Q: The target is a histidine phosphatase family protein from Thioalkalivibrio denitrificans.

Target sequence: MTHKRFITCCLLVILAATAGCAPRMWSPEGTTTTVVLVRHTERSMITEELTDAGRARAAALPAAVADLDIVAIYSPDLSRNIDTAAPLALERGLPIIRMPANPDETEVARRLLSDHPGATVLWVGNITNLDRIFAILGGKGPPPVEYGDLYILRVPDSGDSQLVKRHFGE

Starting binder: MTEEELKKEVEREMRKVAERKLDELLKEIPPDELEIHGFIGYVKVAGKTYPGYVNITRIPGTNKHKIKVVVGN

The predicted pose of the binder on its target:
């Protein structure tokens, strides 16, 4: 075996162990929950507010998920994350459910799966929480940490999660 | 420091962290079996701390790796 694309389970576990390890979670019995994962869009590293490019990309989120019946939108309580979610929240008439700014990723994953079992929910995250939540939900390979990444993760009540990758904005 | 200068400096420091982590792992793992995707640590620039996220892939036909960094949290 000369090449392993996804860093074997052992290698990924080693990296996760240095950052802390959380157990994998599944959807409640009898359900498959669809979790949409995006990062907040482009922001100033000085002011932390979305840039013009970030606002334009956030405005493209509704079109990119127009075919998905998202019933709940979750975000850490950070302006850049909230502002990324805002165009979709406004279009769908949904509140943005605010989690702590530095959230417990295990608690986030639990709520994403259990608040609306079998439905479709959105997390608008940051590099660190996306890395951990994607793994907890059974994601494999690189998490959605680049601007415009849009992952649709179908989390069953047992076995492997199914991933579809999209993109939003330019 | 401008936005662009700040971003470039953070990327430069993250690349240094990534290179050290890669060198550490290469002591235990053959080059053709090692690719890294994820969080690798933190960097400090201008008094602020940034998480380091990387995609490290092997360059085909060599024992070298390409490092792509992702900045900002």
């Amino acid at each position: 075996m000369t090449h392993k694309r996804f860093i074997t389970c052992c290698l990924l576990v080693i990296l996760a162990a240095t950052a802390g390890c959380a157990p994998r979670m599944w959807s409640p019995e009898g359900t498959t929950t669809t979790v949409v994962l995006v990062r907040h869009t482009e922001r100033s590293m000085i002011t932390e507010e979305l840039t013009d490019a970030g606002r334009a990309r956030a405005a493209a989120l509704p079109a990119a998920v127009a075919d998905l019946d998202i019933v709940a939108i979750y975000s850490p309580d950070l302006s850049r994350n909230i502002d990324t979610a805002a165009p979709l929240a406004l279009e769908r008439g949904l509140p943005i459910i605010r989690m702590p700014a530095n959230p417990d990723e295990t608690e986030v994953a639990r709520r994403l799966l259990s608040d609306h079992p079998g439905a479709t929910v959105l997390w608008v995250g940051n590099i660190t929480n996306l890395d951990r939540i994607f793994a907890i939900l059974g994601g494999k390979g690189p998490p959605p940490v680049e601007y415009g990444d849009l992952y649709i993760l179908r989390v069953p009540d047992s076995g492997d999660s199914q991933l579809v990758k999209r993109h939003f904005g330019e | 420091m401008t936005e662009e200068e700040l971003k470039k400096e953070v990327e430069r420091e993250m690349r240094k962290v990534a290179e050290r982590k890669l060198d550490e792992l290469l002591k235990e793992i053959p080059p053709d079996e090692l690719e890294i995707h994820g969080f690798i640590g933190y960097v400090k620039v201008a008094g602020k701390t940034y998480p380091g996220y990387v995609n490290i892939t092997r360059i085909p036909g060599t024992n070298k790796h390409k490092i792509k960094v992702v900045v900002g949290n």

A: All structures and binding outcomes here are computer predictions, not measurements.

Q: What does L25R in the binder's helix do?

A: The mutant ranks about level with the starting design. Neither leucine nor arginine keeps steady contact with the target, so the new charge has no apparent partner.

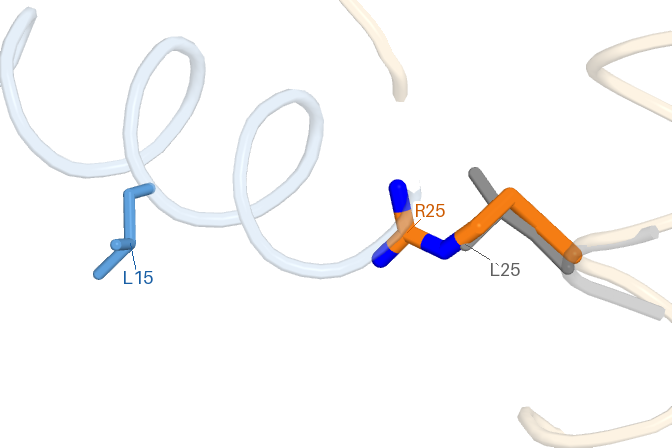
L25R near target L15, with the old side chain gray, the new one orange and target residues blue. Throughout, dashed lines are the polar contacts of just the one model drawn; the text goes by what most predictions agree on, which may be fewer bonds.

Q: What about K48R in the second strand with N73D at the C-terminus?

A: Predicted binding is essentially unchanged. Binder K48 only grazes target M45, whereas arginine hydrogen-bonds to its backbone and forms a salt bridge with target E48. D73 keeps asparagine's hydrogen bonds to target H40, N126, I127 and T128. Many involve the binder's backbone, which may explain the tolerance.

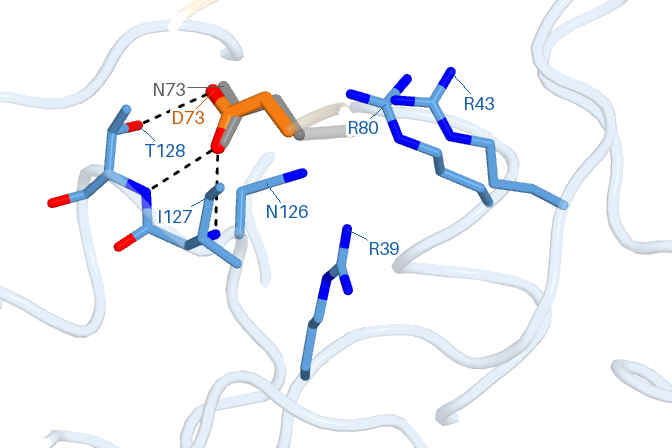
N73D among target R39, R43, R80, N126, I127 and T128.

Q: And L25Y with R58A?

A: Again the ranking holds. Tyrosine finds no steady partner at binder position 25, and alanine in the second strand gives up only R58's faint touch on target H3.

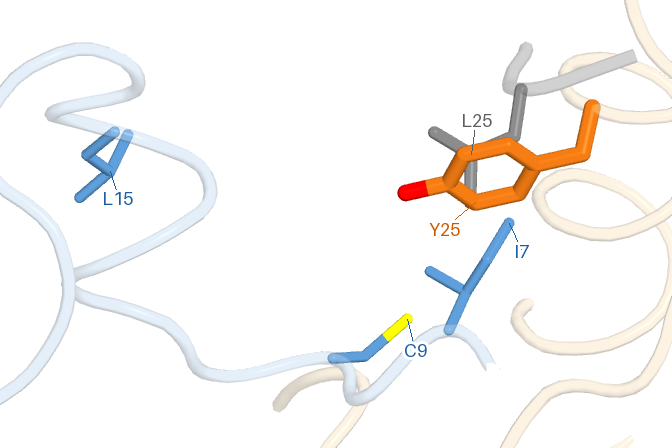
L25Y with target I7, C9 and L15.

Q: How does N73D fare alongside the loop substitution E33K?

A: Predicted affinity stays about the same, although the pose shifts. Binder residue 33 trades a glancing contact with target T2 for one with L12. D73 preserves the terminal hydrogen bonds and rests against target I127 and T128.

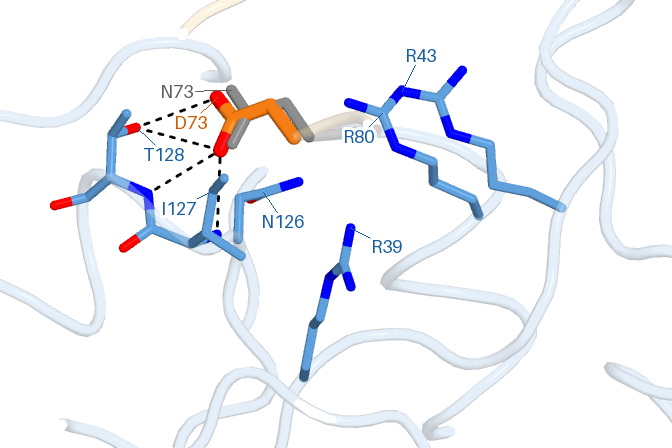
N73D beside target R39, R43, R80, N126, I127 and T128.

Q: What happens with E3D, near the start of the helix?

A: It is predicted to improve binding, and becomes the incumbent. Like glutamate, aspartate hydrogen-bonds to target S44 and the backbone of M45 and I46, but it also packs against M45. The shorter side chain may hold this target loop more snugly. Elsewhere, binder L25 now meets target L15.

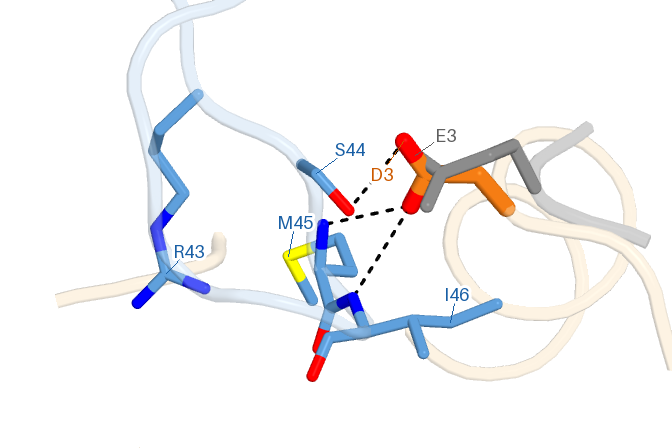
E3D at target R43, S44, M45 and I46.

Q: Building on D3, what do Y50F and V70A do?

A: Predicted binding is weaker. Binder F50 lies against target M45 as tyrosine does. In the third strand, V70 reaches target I127 and V145, but alanine reaches only V145, and binder P51 loses target T128. Reduced nonpolar packing is a plausible cause, though the missing tyrosine hydroxyl could also matter.

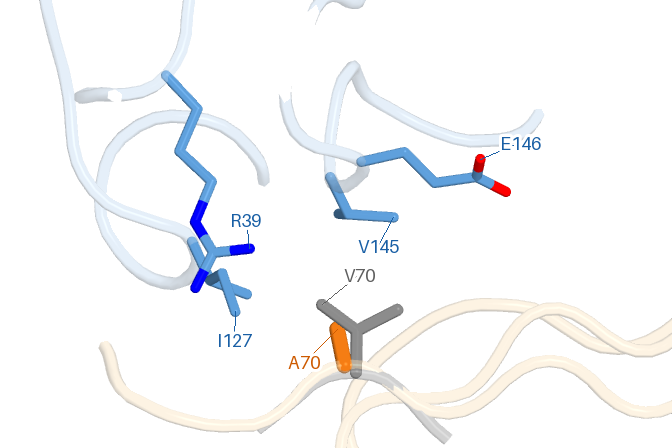
V70A with target R39, I127, V145 and E146.

Q: What about I40N and V71A, in the first and third strands?

A: This mutant ranks alongside the incumbent. In a shifted pose, binder residue 40 moves from target L12 to T128, while residue 71 gives up a backbone hydrogen bond to target R39 and packs against M45. Gains and losses may cancel.

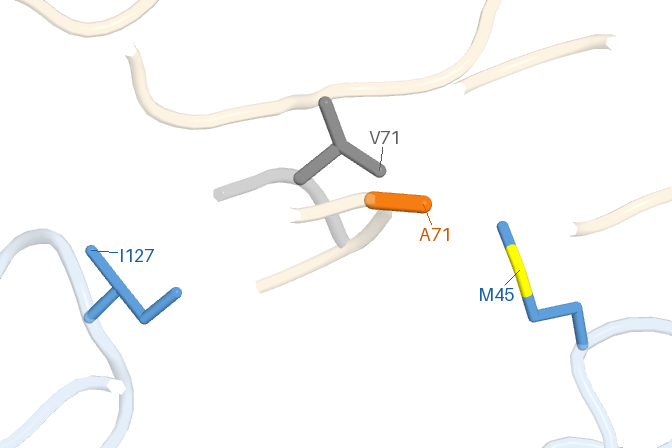
V71A near target M45 and I127.

Q: And F39R with G72S?

A: Predicted affinity falls. Binder F39, in the first strand, brushes target L12 and D131, while arginine only brushes L11. S72, in the terminal loop, retains the backbone hydrogen bond to target R39. Binder P51 and V70 lose their packing against target T128 and V145, respectively, but neither substitution can be singled out.

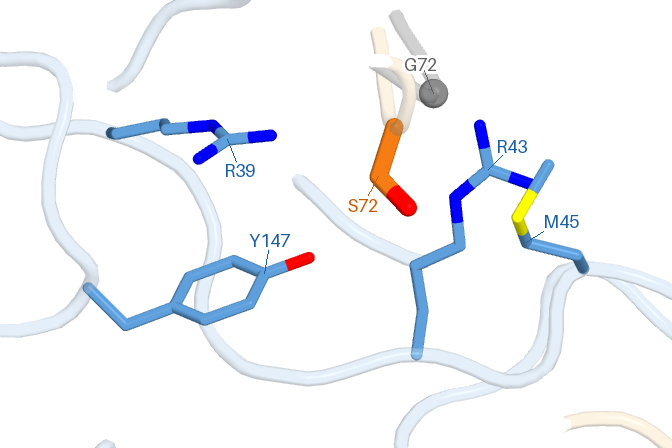
G72S with target R39, R43, M45 and Y147.

Q: What does H37S do in the first strand?

A: It ranks lower. Histidine covers target G141 and P142, whereas serine touches only P142, and binder Y53 loses target D131. A ring probably fills this space better than a small polar group.

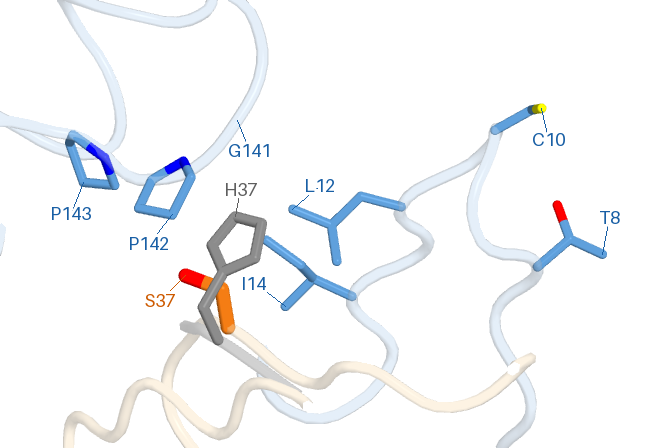
H37S amid target T8, C10, L12, I14, G141, P142 and P143.

Q: How about K48Y?

A: The substitution is predicted to impair binding. Binder K48 skims target I46, and tyrosine makes no steady contact. So small a change explains little, although removing a positive charge near target E48 might contribute.

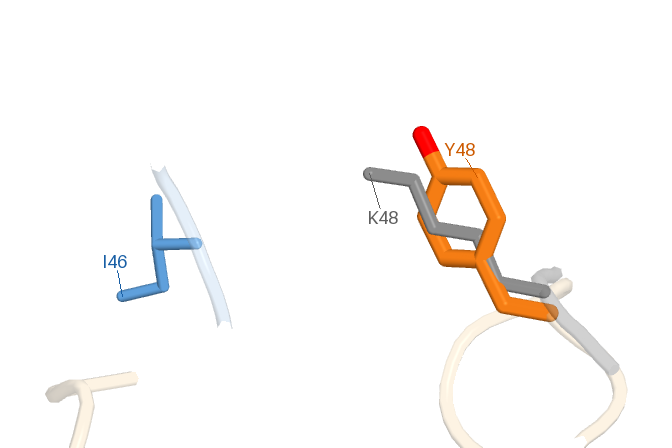
K48Y near target I46.

Q: What comes of I40P with Y53F in the second strand?

A: Predicted binding is stronger, so both are carried forward. The pose shifts, and binder residue 40 leaves target L12 to graze D131. F53 keeps tyrosine's packing against target D131, P143 and V145 but loses I127, while binder I36 and N55 replace H37 against target P142. A ring without a hydroxyl may suit this largely nonpolar patch, though the two substitutions share the credit.

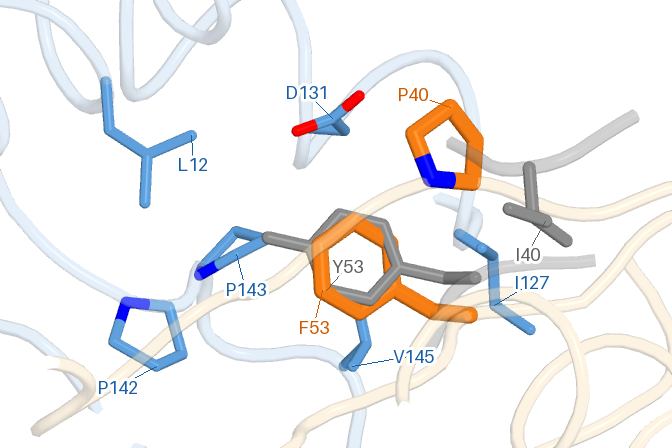
Y53F and I40P with target L12, I127, D131, P142, P143 and V145.

Q: What if Y50F accompanies the reversion F53Y?

A: The mutant ranks far lower. Binder F50 still contacts target M45. Y53 regains target I127 but loses D131, the pose moves, and binder I36 leaves target P142. This fits a preference for phenylalanine at 53, but Y50F has now appeared in two lower-ranked mutants and could be responsible too.

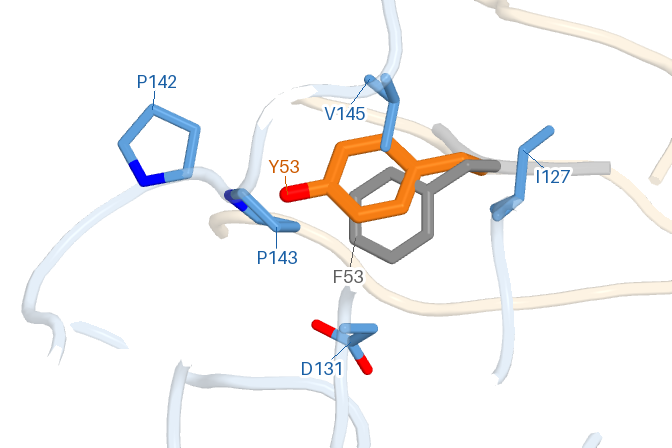
F53Y with target I127, D131, P142, P143 and V145.

Q: And P40I alone?

A: Predicted affinity drops. Isoleucine settles against target I7, away from D131, in a changed pose. Binder H37 replaces I36 and N55 at target P142, and binder K68 stops packing against target E146. Proline's restricted backbone may help position the strand here.

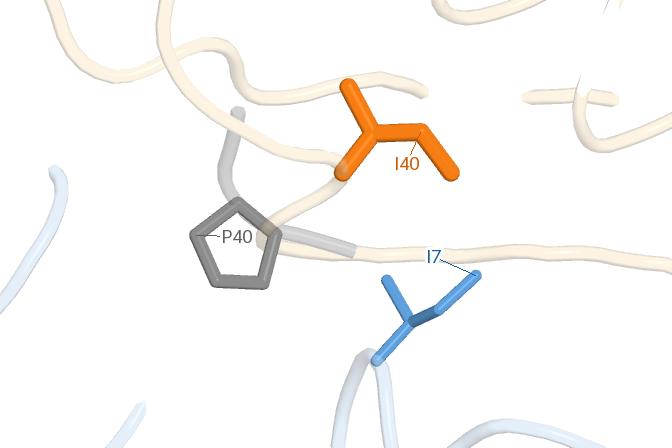
P40I near target I7, with the old binder laid onto the new pose.

Q: What do E33K and the third-strand substitution K68Q do?

A: Together they are predicted to impair binding. Binder residue 33 has no steady target contact in either form. K68 packs against target E146 and forms a salt bridge with it, while glutamine offers only a hydrogen bond. Losing the charge pair is a likely cause, though E33K may contribute.

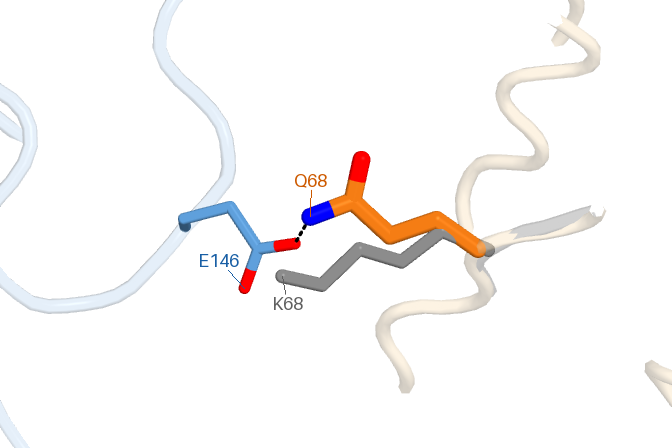
K68Q facing target E146.

Q: How do E33K and N73D fare on the current incumbent?

A: This time the pair ranks lower. Binder K33 makes no steady contact, and D73 keeps the terminal hydrogen bonds while adding a backbone one to target I127. The contacts do not explain the decline, but substitutions tolerated in one background evidently need not be in another.

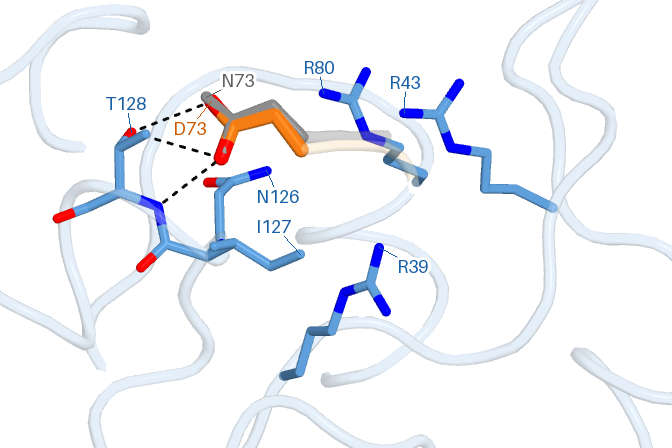
N73D surrounded by target R39, R43, R80, N126, I127 and T128.

Q: What about P40I together with its neighbor G41A?

A: Predicted affinity rises, making this the new incumbent. The pose shifts, and binder I40 packs against target T128 and D131. Binder F53 exchanges target D131 for P142, and binder K21 lies against target R5 despite their like charges. Since P40I alone ranks lower, G41A makes the difference. Alanine has no steady target contact, so it may act by stiffening the strand and orienting I40.

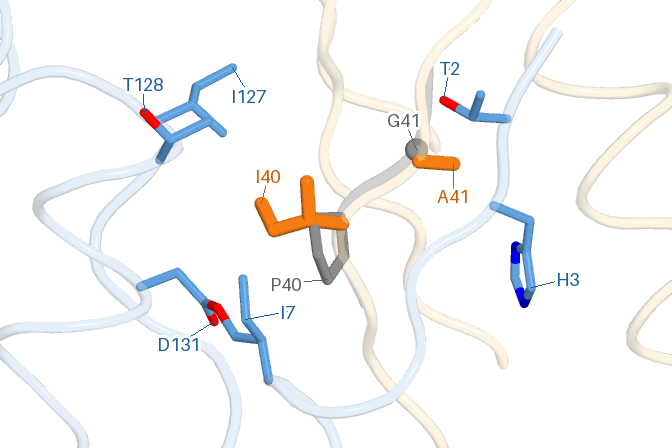
P40I and G41A with target T2, H3, I7, I127, T128 and D131.

Q: What does D3K do?

A: Predicted binding is much weaker. Lysine still touches target S44 and I46, but the hydrogen bonds to S44 and the backbone of M45 and I46 disappear. A carboxylate can accept hydrogen bonds from hydroxyl and backbone NH groups, which lysine's amine cannot, and that probably explains the loss.

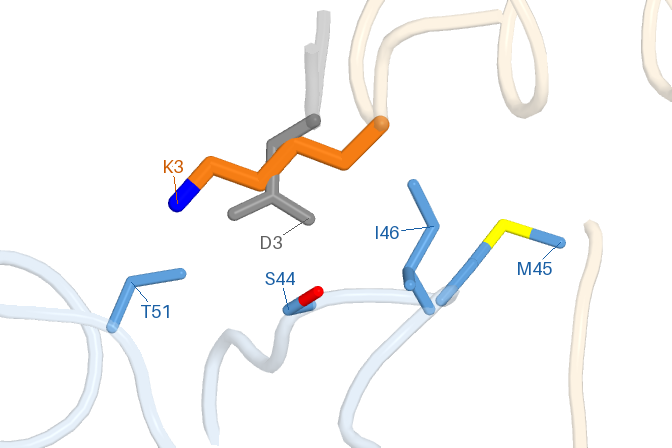
D3K with target S44, M45, I46 and T51.

Q: And V43N in the first strand?

A: It ranks below the incumbent. Binder V43 has no steady target contact, asparagine just grazes target H3, and binder F53 loses target P142. The effect may be indirect, since valine suits a strand better than asparagine does.

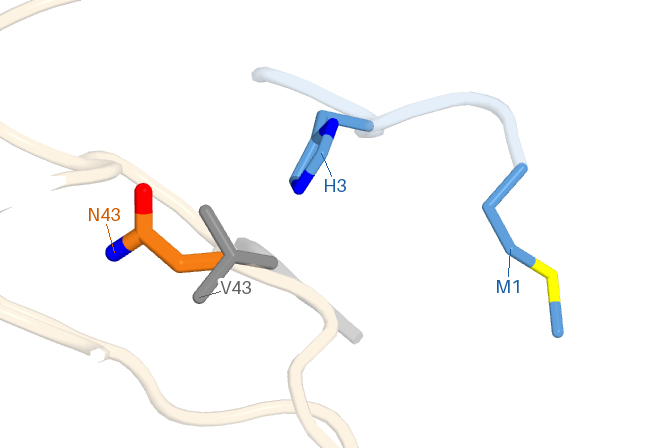
V43N near target M1 and H3.

Q: Which design is best overall?

A: The one from the P40I and G41A step, which ranks far higher than the start and has a confidently predicted interface. Its net substitutions are E3D, G41A and Y53F.

Final binder: MTDEELKKEVEREMRKVAERKLDELLKEIPPDELEIHGFIAYVKVAGKTYPGFVNITRIPGTNKHKIKVVVGN

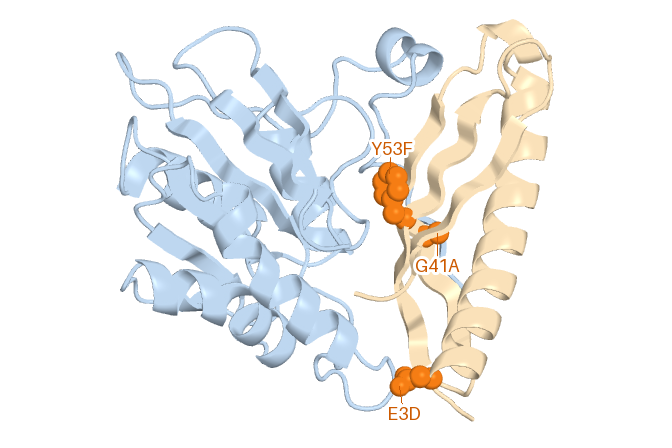
The final complex, with the target pale blue, the binder pale orange and side chains that differ from the start as orange spheres.

Q: What does this target want from a binder?

A: The predictions favor a short acidic side chain at binder position 3, hydrogen-bonding to the target's S44 to I46 loop, with binder L6, K7, V10 and Y50 packed around target M45. They favor nonpolar packing from binder F53 against target P142, P143 and V145, and from V70 against target I127 and V145, plus a positive charge at 68 facing target E146, although the evidence for these comes from paired substitutions. In the first strand, they prefer histidine to serine at 37, valine to asparagine at 43, and alanine at 41 when I40 is present. Binder residues 71 to 73 supply backbone hydrogen bonds to target R39, H40 and N126.

The predictions argue most clearly against lysine at 3 and against Y50F combined with tyrosine at 53. They also disfavor tyrosine at 48, and F39R paired with G72S.